Target, a PTS lactose/cellobiose transporter subunit IIA from Entomospira: MSEELNLEEAIFTIIASAGEARGKVFEAMSLAEAGKIGEAKARYAEADTELHAAHKIQTGFIQQESGGNPVEISMLFLHAQDHLMTAISEKALTEKIINLHAKVADLDARLRALEGK

Starting antibody Fv: VH: DVQLQESGPSLVKPSQTLSLTCSVTGDSISAESLSWIRKFPGNRLEYMGYVLQIGYAGYNPSLKSRISITRDTSKNQYYLDLNSVTTEDTATYYCANFSLYYWGQGTLVTVSA VL: DIVLTQSPATLSVTPGNSVSLSCRASQSVSEYLHWYQQKSHESPRLLIKYASIRASGIPSRFRGRGRGTRFRLSINSVETEDFGMYFCQQDRSQPWTFGGGTKLEIK

The two are predicted to dock like this:
């Protein structure tokens, strides 16, 4: 038998973890805007770690349902899923924003080298 | 970055309520759900409970109905109330975000007559 | 409650040597086991999340491994700033619990 999570604990964990991951990706964006690309990527990696863990909880429920044991859906459960999907989407966009800032930083360094001999 | 800082009295008499505040500054999104932890003399850590960004709180059963953790979103402050304290509640109290990435500096609270 | 048992309680080491700290859970916590360092007069600092993932800014000499009930934290080539307390923590099941700690001290 697989390890089953308490449904109430799972719901609360997803809500909290998704919110914290969202905070981490917004912090990563701020770091990237300030030119701190290494720190931005580190914060992004922390967000990715937390969202992967939260998504694994959701996957456990999908596997349970596909095995013939439906999960009771509550408004709080739906709220948790909404937080998770929103955070995943924001993370994907943040990755692209960080990559863009990394390219800008590289181009700026190349331009300065050409100008400042 | 997010910063957490505990404040409140350092001395509380037995049978009184211990009340602490956690102030969150900086990027507060990372700490909208918040935990309280305490460290007893002798280096034993106890997770006390949490409050979620949606206002729901959960508590360590060992603290039963003595504990209340609340939030004032307009002030970015979080509160710990522990009722009916005894000398066994003497500890250093920390606030931290829900997943325990960011910790406050800690505040020592001594319970004595 | 899930009891986390850390061993040894105290570990004496000469800087430059490597050490390994143990954490055993009374029931499976899957990968939901995290490691913290606490130096004197400081708050705990996250070292490892989910058994093996180093937190931001943590030197590579810190490595975690394990799953289920048996976990280890390795510190290669211990430096003088590494001395202090080390705690494992589980968040698989409420109430969340901490281990009793391992004190890393200079030999």
């Amino acid at each position: 038998m697989s390890e089953e999570l308490n449904l109430e604990e799972a719901i609360f964990t997803i809500i909290a973890s998704a919110g914290e991951a969202r905070g981490k990706v917004f912090e990563a964006m701020s770091l990237a805007e300030a030119g701190k690309i290494g720190e931005a990527k580190a914060r992004y990696a922390e967000a990715d770690t937390e969202l992967h863990a939260a998504h694994k909880i959701q996957t456990g429920f999908i596997q349970q349902e596909s095995g013939g044991n439906p999960v009771e859906i509550s408004m709080l459960f739906l709220h948790a899923q909404d937080h998770l999907m929103t955070a995943i989407s924001e993370k994907a966009l943040t990755e692209k924003i960080i990559n863009l800032h990394a390219k800008v930083a590289d181009l700026d360094a190349r331009l300065r080298a050409l100008e400042g001999k | 970055d997010v910063q957490l800082q505990e404040s409140g009295p350092s001395l509380v008499k037995p049978s009184q309520t211990l009340s602490l505040t956690c102030s969150v500054t900086g990027d507060s999104i990372s700490a909208e759900s918040l935990s309280w932890i305490r460290k007893f003399p002798g280096n034993r850590l106890e997770y006390m409970g949490y409050v979620l960004q949606i206002g729901y709180a959960g508590y360590n059963p060992s603290l039963k109905s003595r504990i209340s953790i609340t939030r004032d979103t307009s002030k970015n402050q979080y509160y710990l109330d522990l009722n009916s304290v005894t000398t066994e509640d003497t500890a250093t109290y920390y606030c931290a975000n829900f997943s325990l990435y960011y910790w406050g500096q800690g505040t020592l609270v001594t319970v004595s007559a | 409650d899930i009891v986390l048992t850390q061993s040894p309680a105290t570990l004496s080491v000469t800087p430059g040597n490597s050490v390994s700290l143990s954490c055993r859970a009374s029931q499976s916590v899957s990968e939901y086991l995290h490691w913290y360092q606490q130096k004197s007069h400081e708050s705990p600092r996250l070292l490892i999340k989910y058994a093996s993932i180093r937190a931001s800014g943590i030197p590579s000499r810190f490595r975690g491994r394990g799953r289920g009930t048996r976990f280890r934290l390795s510190i290669n080539s211990v430096e003088t700033e590494d001395f202090g307390m080390y705690f494992c923590q589980q968040d698989r099941s409420q109430p969340w619990t901490f281990g009793g700690g391992t004190k890393l001290e200079i030999k």

The site is mostly helical. Target F12, I15 and A16 offer a hydrophobic patch, with acidic E9, E20, E27, E46 and E50 and histidines H79 and H83 also on the binding surface. Residues are numbered sequentially along each chain, not by an antibody scheme. All structures and binding outcomes here are computed, and none is measured.

## Heavy-chain 33

Problem: Is the predicted effect of heavy-chain S33->Y on affinity positive, negative or null?

Solution: Strongly negative. This CDR-H1 serine only grazes target A16 and E20, and the tyrosine variant has no reliable pose. The spot may need a small polar side chain.

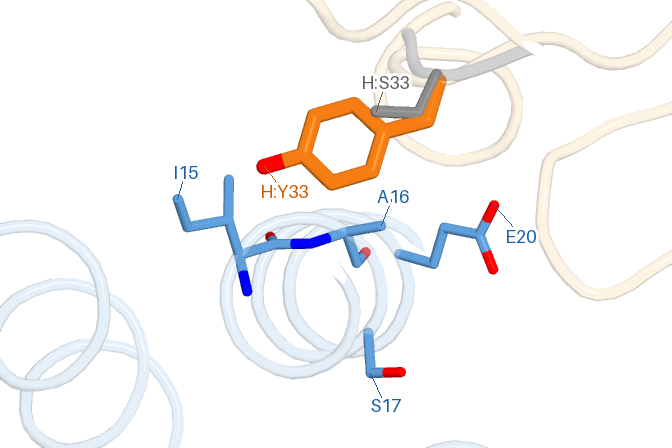
Heavy-chain S33->Y overlaid on the earlier pose near target A16 and E20, with the old side chain gray, the new one orange and target residues blue. The close-ups each come from a single predicted structure, whose polar contacts are dashed; the discussion ignores those that don't recur across predictions.

## Heavy-chain 98

Problem: If the starting design acquires heavy-chain F98->H, which way does predicted binding move?

Solution: Sharply downward. In CDR-H3, F98 rests against target A16 while its backbone hydrogen-bonds to target E20. With histidine, the binder cannot be placed confidently. A smaller, more polar ring probably suits this hydrophobic patch poorly.

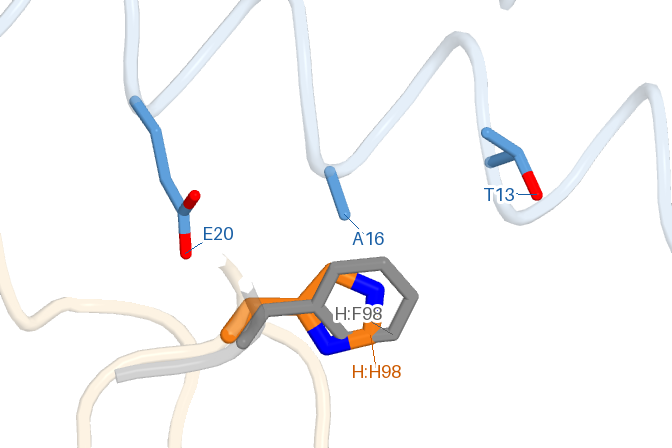
Heavy-chain F98->H overlaid on the earlier pose near target T13, A16 and E20.

## Light-chain 50

Problem: True or false: light-chain Y50->W strengthens predicted binding.

Solution: False; it is essentially unchanged. Both rings at this CDR-L2 position cover target T49, E50 and A53, but tryptophan lacks the tyrosine's hydrogen bond to E50. Light-chain E31 also loses its salt bridge to target K56, while heavy-chain D27 gains a hydrogen bond to target S30. The shared aromatic packing may be what matters most. Tyrosine stays.

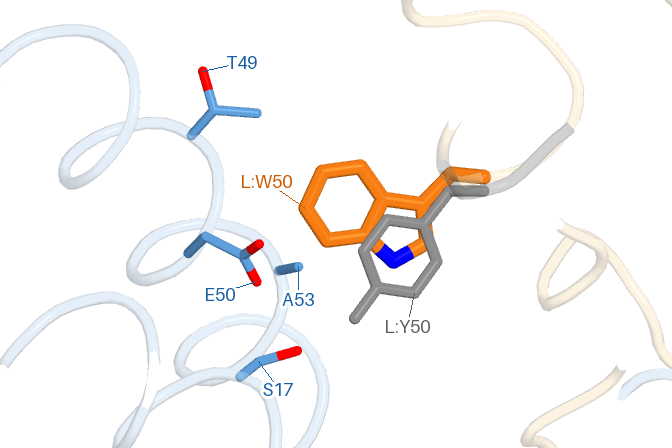
Light-chain Y50->W in the new pose beside target T49, E50 and A53.

## Heavy-chain 33 and light-chain 56

Problem: What's the verdict on heavy-chain S33->A with light-chain S56->D?

Solution: Unfavourable, with much weaker predicted binding and no dependable pose. Alanine removes a hydroxyl near target A16 and E20. Aspartate adds negative charge in CDR-L2, where the serine's backbone hydrogen-bonds to acidic target E46. Repulsion is plausible, but either replacement could be responsible.

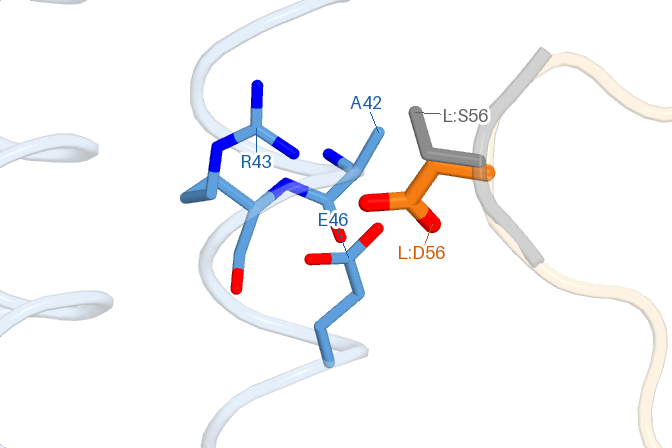
Light-chain S56->D overlaid on the earlier pose near target R43 and E46.

## Heavy-chain 53 and light-chain 92

Problem: Do heavy-chain Q53->E and light-chain R92->K have a positive, negative or null effect on predicted affinity?

Solution: Positive. In CDR-H2, glutamine only brushes target I15 and H83, whereas glutamate lies against target H79 and hydrogen-bonds to H83. In CDR-L3, lysine keeps the arginine's contact with target L5 and adds a salt bridge to target E9 and a hydrogen bond to the backbone of target E4. Both find complementary partners, so neither can take sole credit. This variant becomes the best design so far.

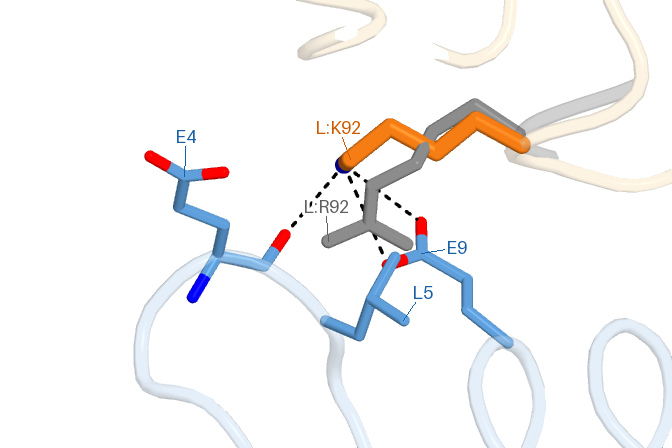
Light-chain R92->K in the new pose beside target E4, L5 and E9.

## Heavy-chain 53 and light-chain 94

Problem: Suppose the best design so far acquires heavy-chain E53->L and light-chain Q94->E. Where does predicted binding go?

Solution: Far down, with no trustworthy pose. Leucine cannot make the glutamate's hydrogen bond to target H83. Q94, in CDR-L3, has no lasting contact in the best design so far, but it touches target E9 in the starting design, so an acid here might be repelled. The two effects cannot be separated.

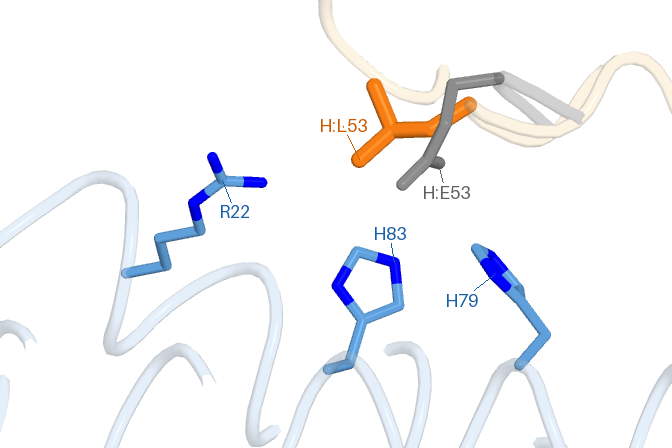
Heavy-chain E53->L overlaid on the earlier pose near target R22, H79 and H83.

## Heavy-chain 53

Problem: True or false: heavy-chain E53->Y alone improves predicted binding.

Solution: False; it weakens. Tyrosine still hydrogen-bonds to target H83, but trades the H79 contact for target I15, G19 and H83, and the binder shifts. CDR-H1 loses contacts with target R22 and E27, and acidic heavy-chain D1 and E32 end up near target E27 and E20, respectively. The ring's bulk may force a less favourable fit.

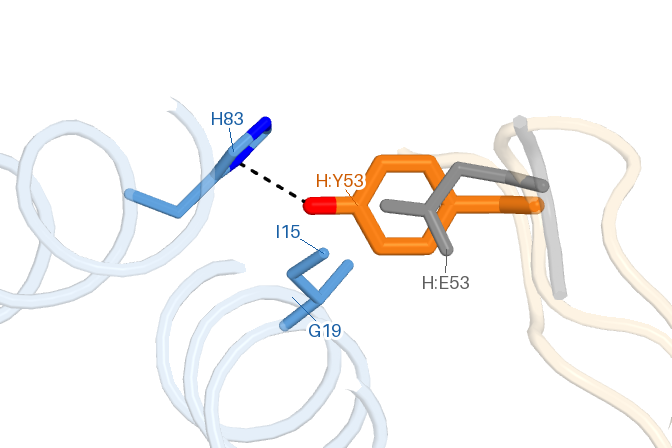
Heavy-chain E53->Y in the new pose beside target I15, G19 and H83.

## Heavy-chain 30

Problem: What's the verdict on heavy-chain S30->T?

Solution: Neutral, with predicted binding about the same. Threonine preserves this CDR-H1 serine's hydrogen bond to target E27 but drops another to the backbone of target G23, which suggests the second is dispensable. Serine stays.

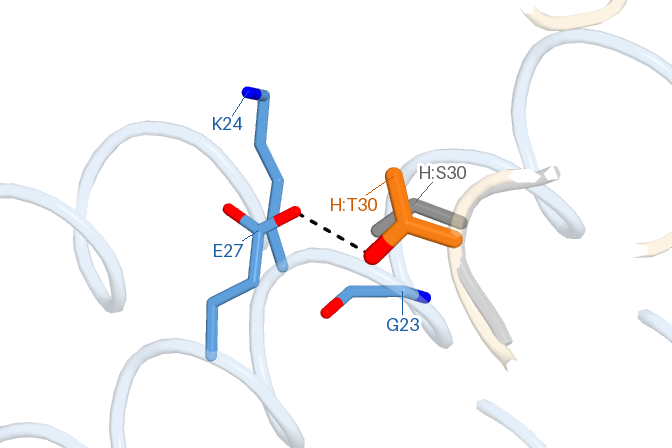
Heavy-chain S30->T beside target G23, K24 and E27.

## Heavy-chain 53 and 98

Problem: Is heavy-chain E53->Q with heavy-chain F98->L positive, negative or null for predicted affinity?

Solution: Heavily negative, and no convincing pose emerges. Glutamine removes the charge beside target H79 and H83, while leucine removes the ring lying on target I15 and A16. The starting design holds a pose with glutamine, and F98->H also loses the pose, so suspicion falls on the leucine without proving it the cause.

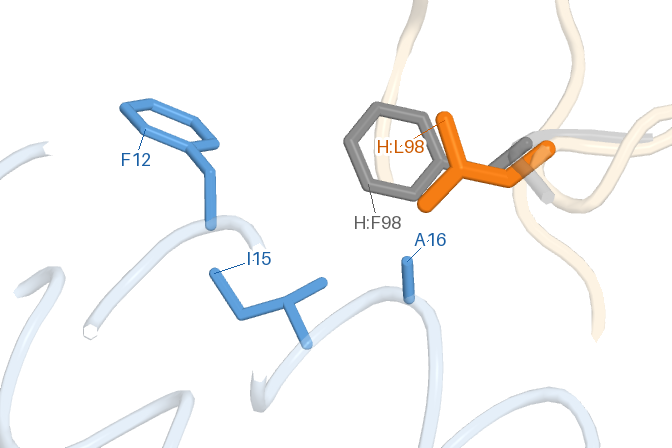
Heavy-chain F98->L overlaid on the earlier pose near target F12, I15 and A16.

## Heavy-chain 27

Problem: If the best design so far takes on heavy-chain D27->R, which way does predicted binding move?

Solution: Downward. The CDR-H1 aspartate touches target E27 and hydrogen-bonds to target S30. Arginine makes a salt bridge to target E27 instead, but heavy-chain I29 comes off target R22 and F26, and heavy-chain S30 loses its bond to target E27. The longer side chain seems to cost the loop more than the charge pair returns.

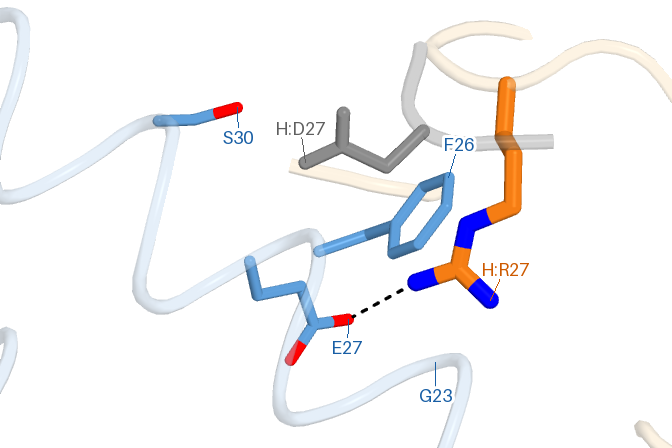
Heavy-chain D27->R beside target F26, E27 and S30.

## Heavy-chain 28 and 29

Problem: True or false: heavy-chain S28->F with heavy-chain I29->H strengthens predicted binding.

Solution: False; it hardly moves. Neither side chain at position 28 engages the target consistently. At 29, histidine keeps the isoleucine's contact with target F26 but not R22, while light-chain R67 picks up target E3. This part of CDR-H1 appears tolerant, but neither replacement is kept.

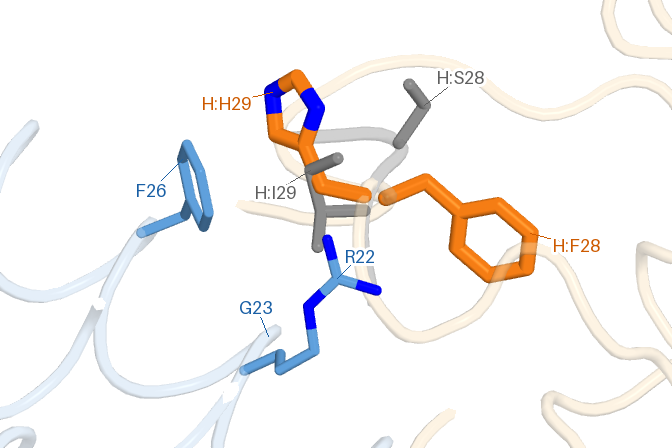
Heavy-chain I29->H and S28->F near target R22, G23 and F26.

## Heavy-chain 29 and 53

Problem: What's the verdict on heavy-chain I29->H with heavy-chain E53->L?

Solution: Very unfavourable for predicted binding, with no credible pose. Histidine replaces the isoleucine against target R22 and F26, and leucine removes the hydrogen bond to target H83. Since I29->H is tolerated alongside S28->F, and both E53->L variants lose their pose, leucine is the likelier cause.

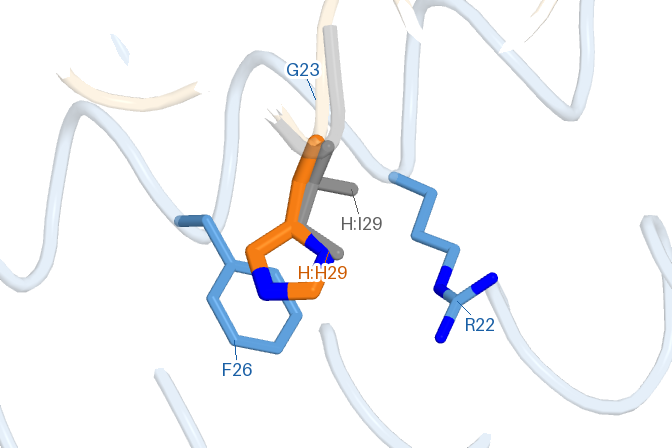
Heavy-chain I29->H overlaid on the earlier pose near target R22, G23 and F26.

## Heavy-chain 54 and 101

Problem: Is the predicted effect of heavy-chain I54->L with heavy-chain Y101->M positive, negative or null?

Solution: Negative. In CDR-H2, leucine meets target H79 as isoleucine does. In CDR-H3, tyrosine spans target E20, K24 and E50 and hydrogen-bonds to E50, whereas methionine reaches only E20. Heavy-chain N97 and S30 also lose hydrogen bonds, to target E20 and E27 respectively, though the light chain gains contacts with target E4. The missing tyrosine is the likelier explanation, but it is not tested alone.

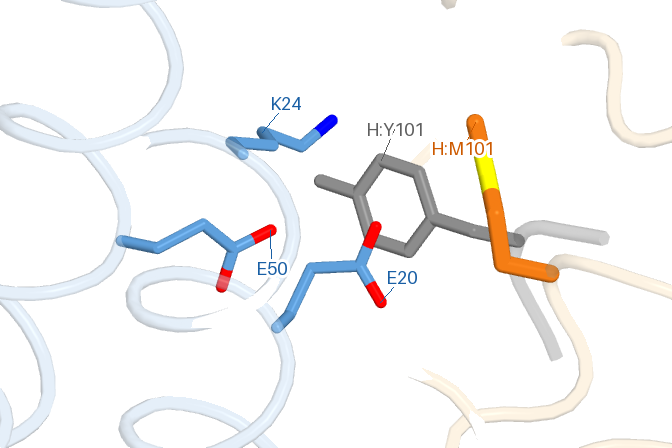
Heavy-chain Y101->M beside target E20, K24 and E50.

## Another side chain at heavy-chain 27

Problem: With heavy-chain D27->E in the best design so far, where would predicted binding head?

Solution: Steeply downward. Glutamate keeps the charge but neither of the aspartate's contacts with target E27 and S30. As with arginine, heavy-chain I29 and S30 lose contacts too, although heavy-chain F98 gains target F12. Longer side chains of either charge disturb CDR-H1, suggesting that length matters here.

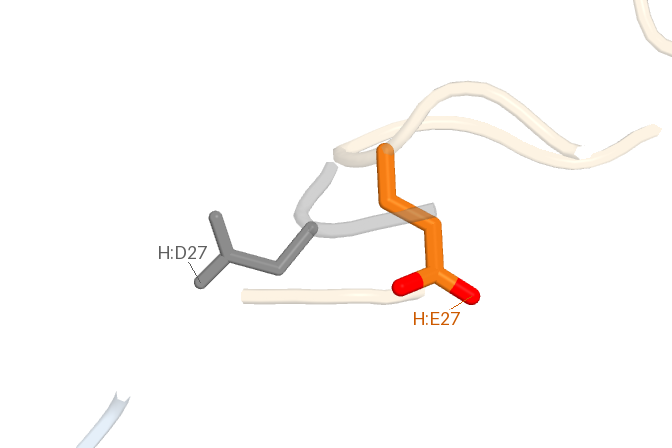
Heavy-chain D27->E in the new pose, with no target residue near enough to draw.

## Light-chain 91

Problem: True or false: light-chain D91->R strengthens predicted binding.

Solution: True, it improves, and the replacement is kept. In CDR-L3, aspartate skims target T13, and arginine only skims T13, A16 and S17. Elsewhere, heavy-chain F98 gains target F12 and light-chain K49 forms a salt bridge to target E50, while heavy-chain D27, E53 and Y101 lose packing against target E27, H79 and K24, respectively. The arginine's own contacts do not explain the gain, but positive charge may suit this acidic surface.

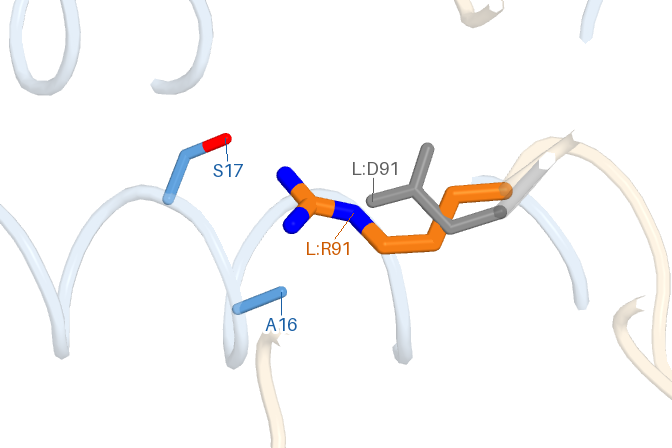
Light-chain D91->R beside target A16 and S17.

## What the predictions favour

The best design overall carries heavy-chain Q53->E with light-chain D91->R and R92->K. It is predicted to bind far better than the start, with moderate confidence in its interface.

Final sequence: VH: DVQLQESGPSLVKPSQTLSLTCSVTGDSISAESLSWIRKFPGNRLEYMGYVLEIGYAGYNPSLKSRISITRDTSKNQYYLDLNSVTTEDTATYYCANFSLYYWGQGTLVTVSA VL: DIVLTQSPATLSVTPGNSVSLSCRASQSVSEYLHWYQQKSHESPRLLIKYASIRASGIPSRFRGRGRGTRFRLSINSVETEDFGMYFCQQRKSQPWTFGGGTKLEIK

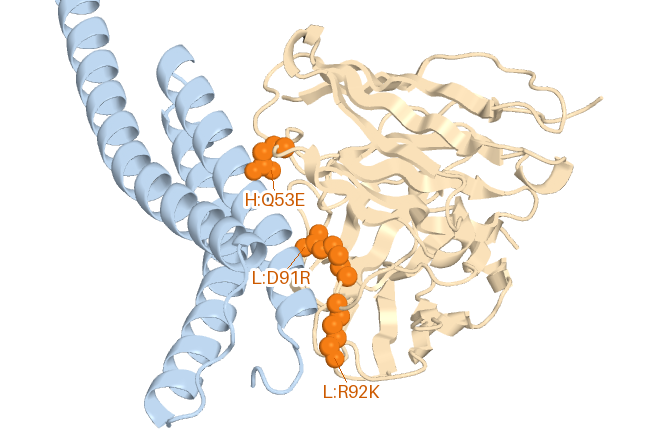
The final complex, with the target pale blue, the binder pale orange and side chains that differ from the start as orange spheres.

The predictions favour phenylalanine at heavy-chain 98 on target F12, I15 and A16, with heavy-chain N97 and S99 hydrogen-bonding to target E20. Around target E50, they favour tyrosine at heavy-chain 101 and an aromatic ring at light-chain 50. Glutamate at heavy-chain 53 suits target H79 and H83, and this acidic face appears to welcome arginine at light-chain 91 and lysine at 92.

In the heavy chain, the predictions favour keeping S33 and the short D27, and avoiding leucine or tyrosine at 53 and histidine or leucine at 98. New acids at light-chain 56 and 94 also look risky, though each is tested only in a pair. A new salt bridge or extra packing is not expected to help if it dislodges the neighbouring contacts.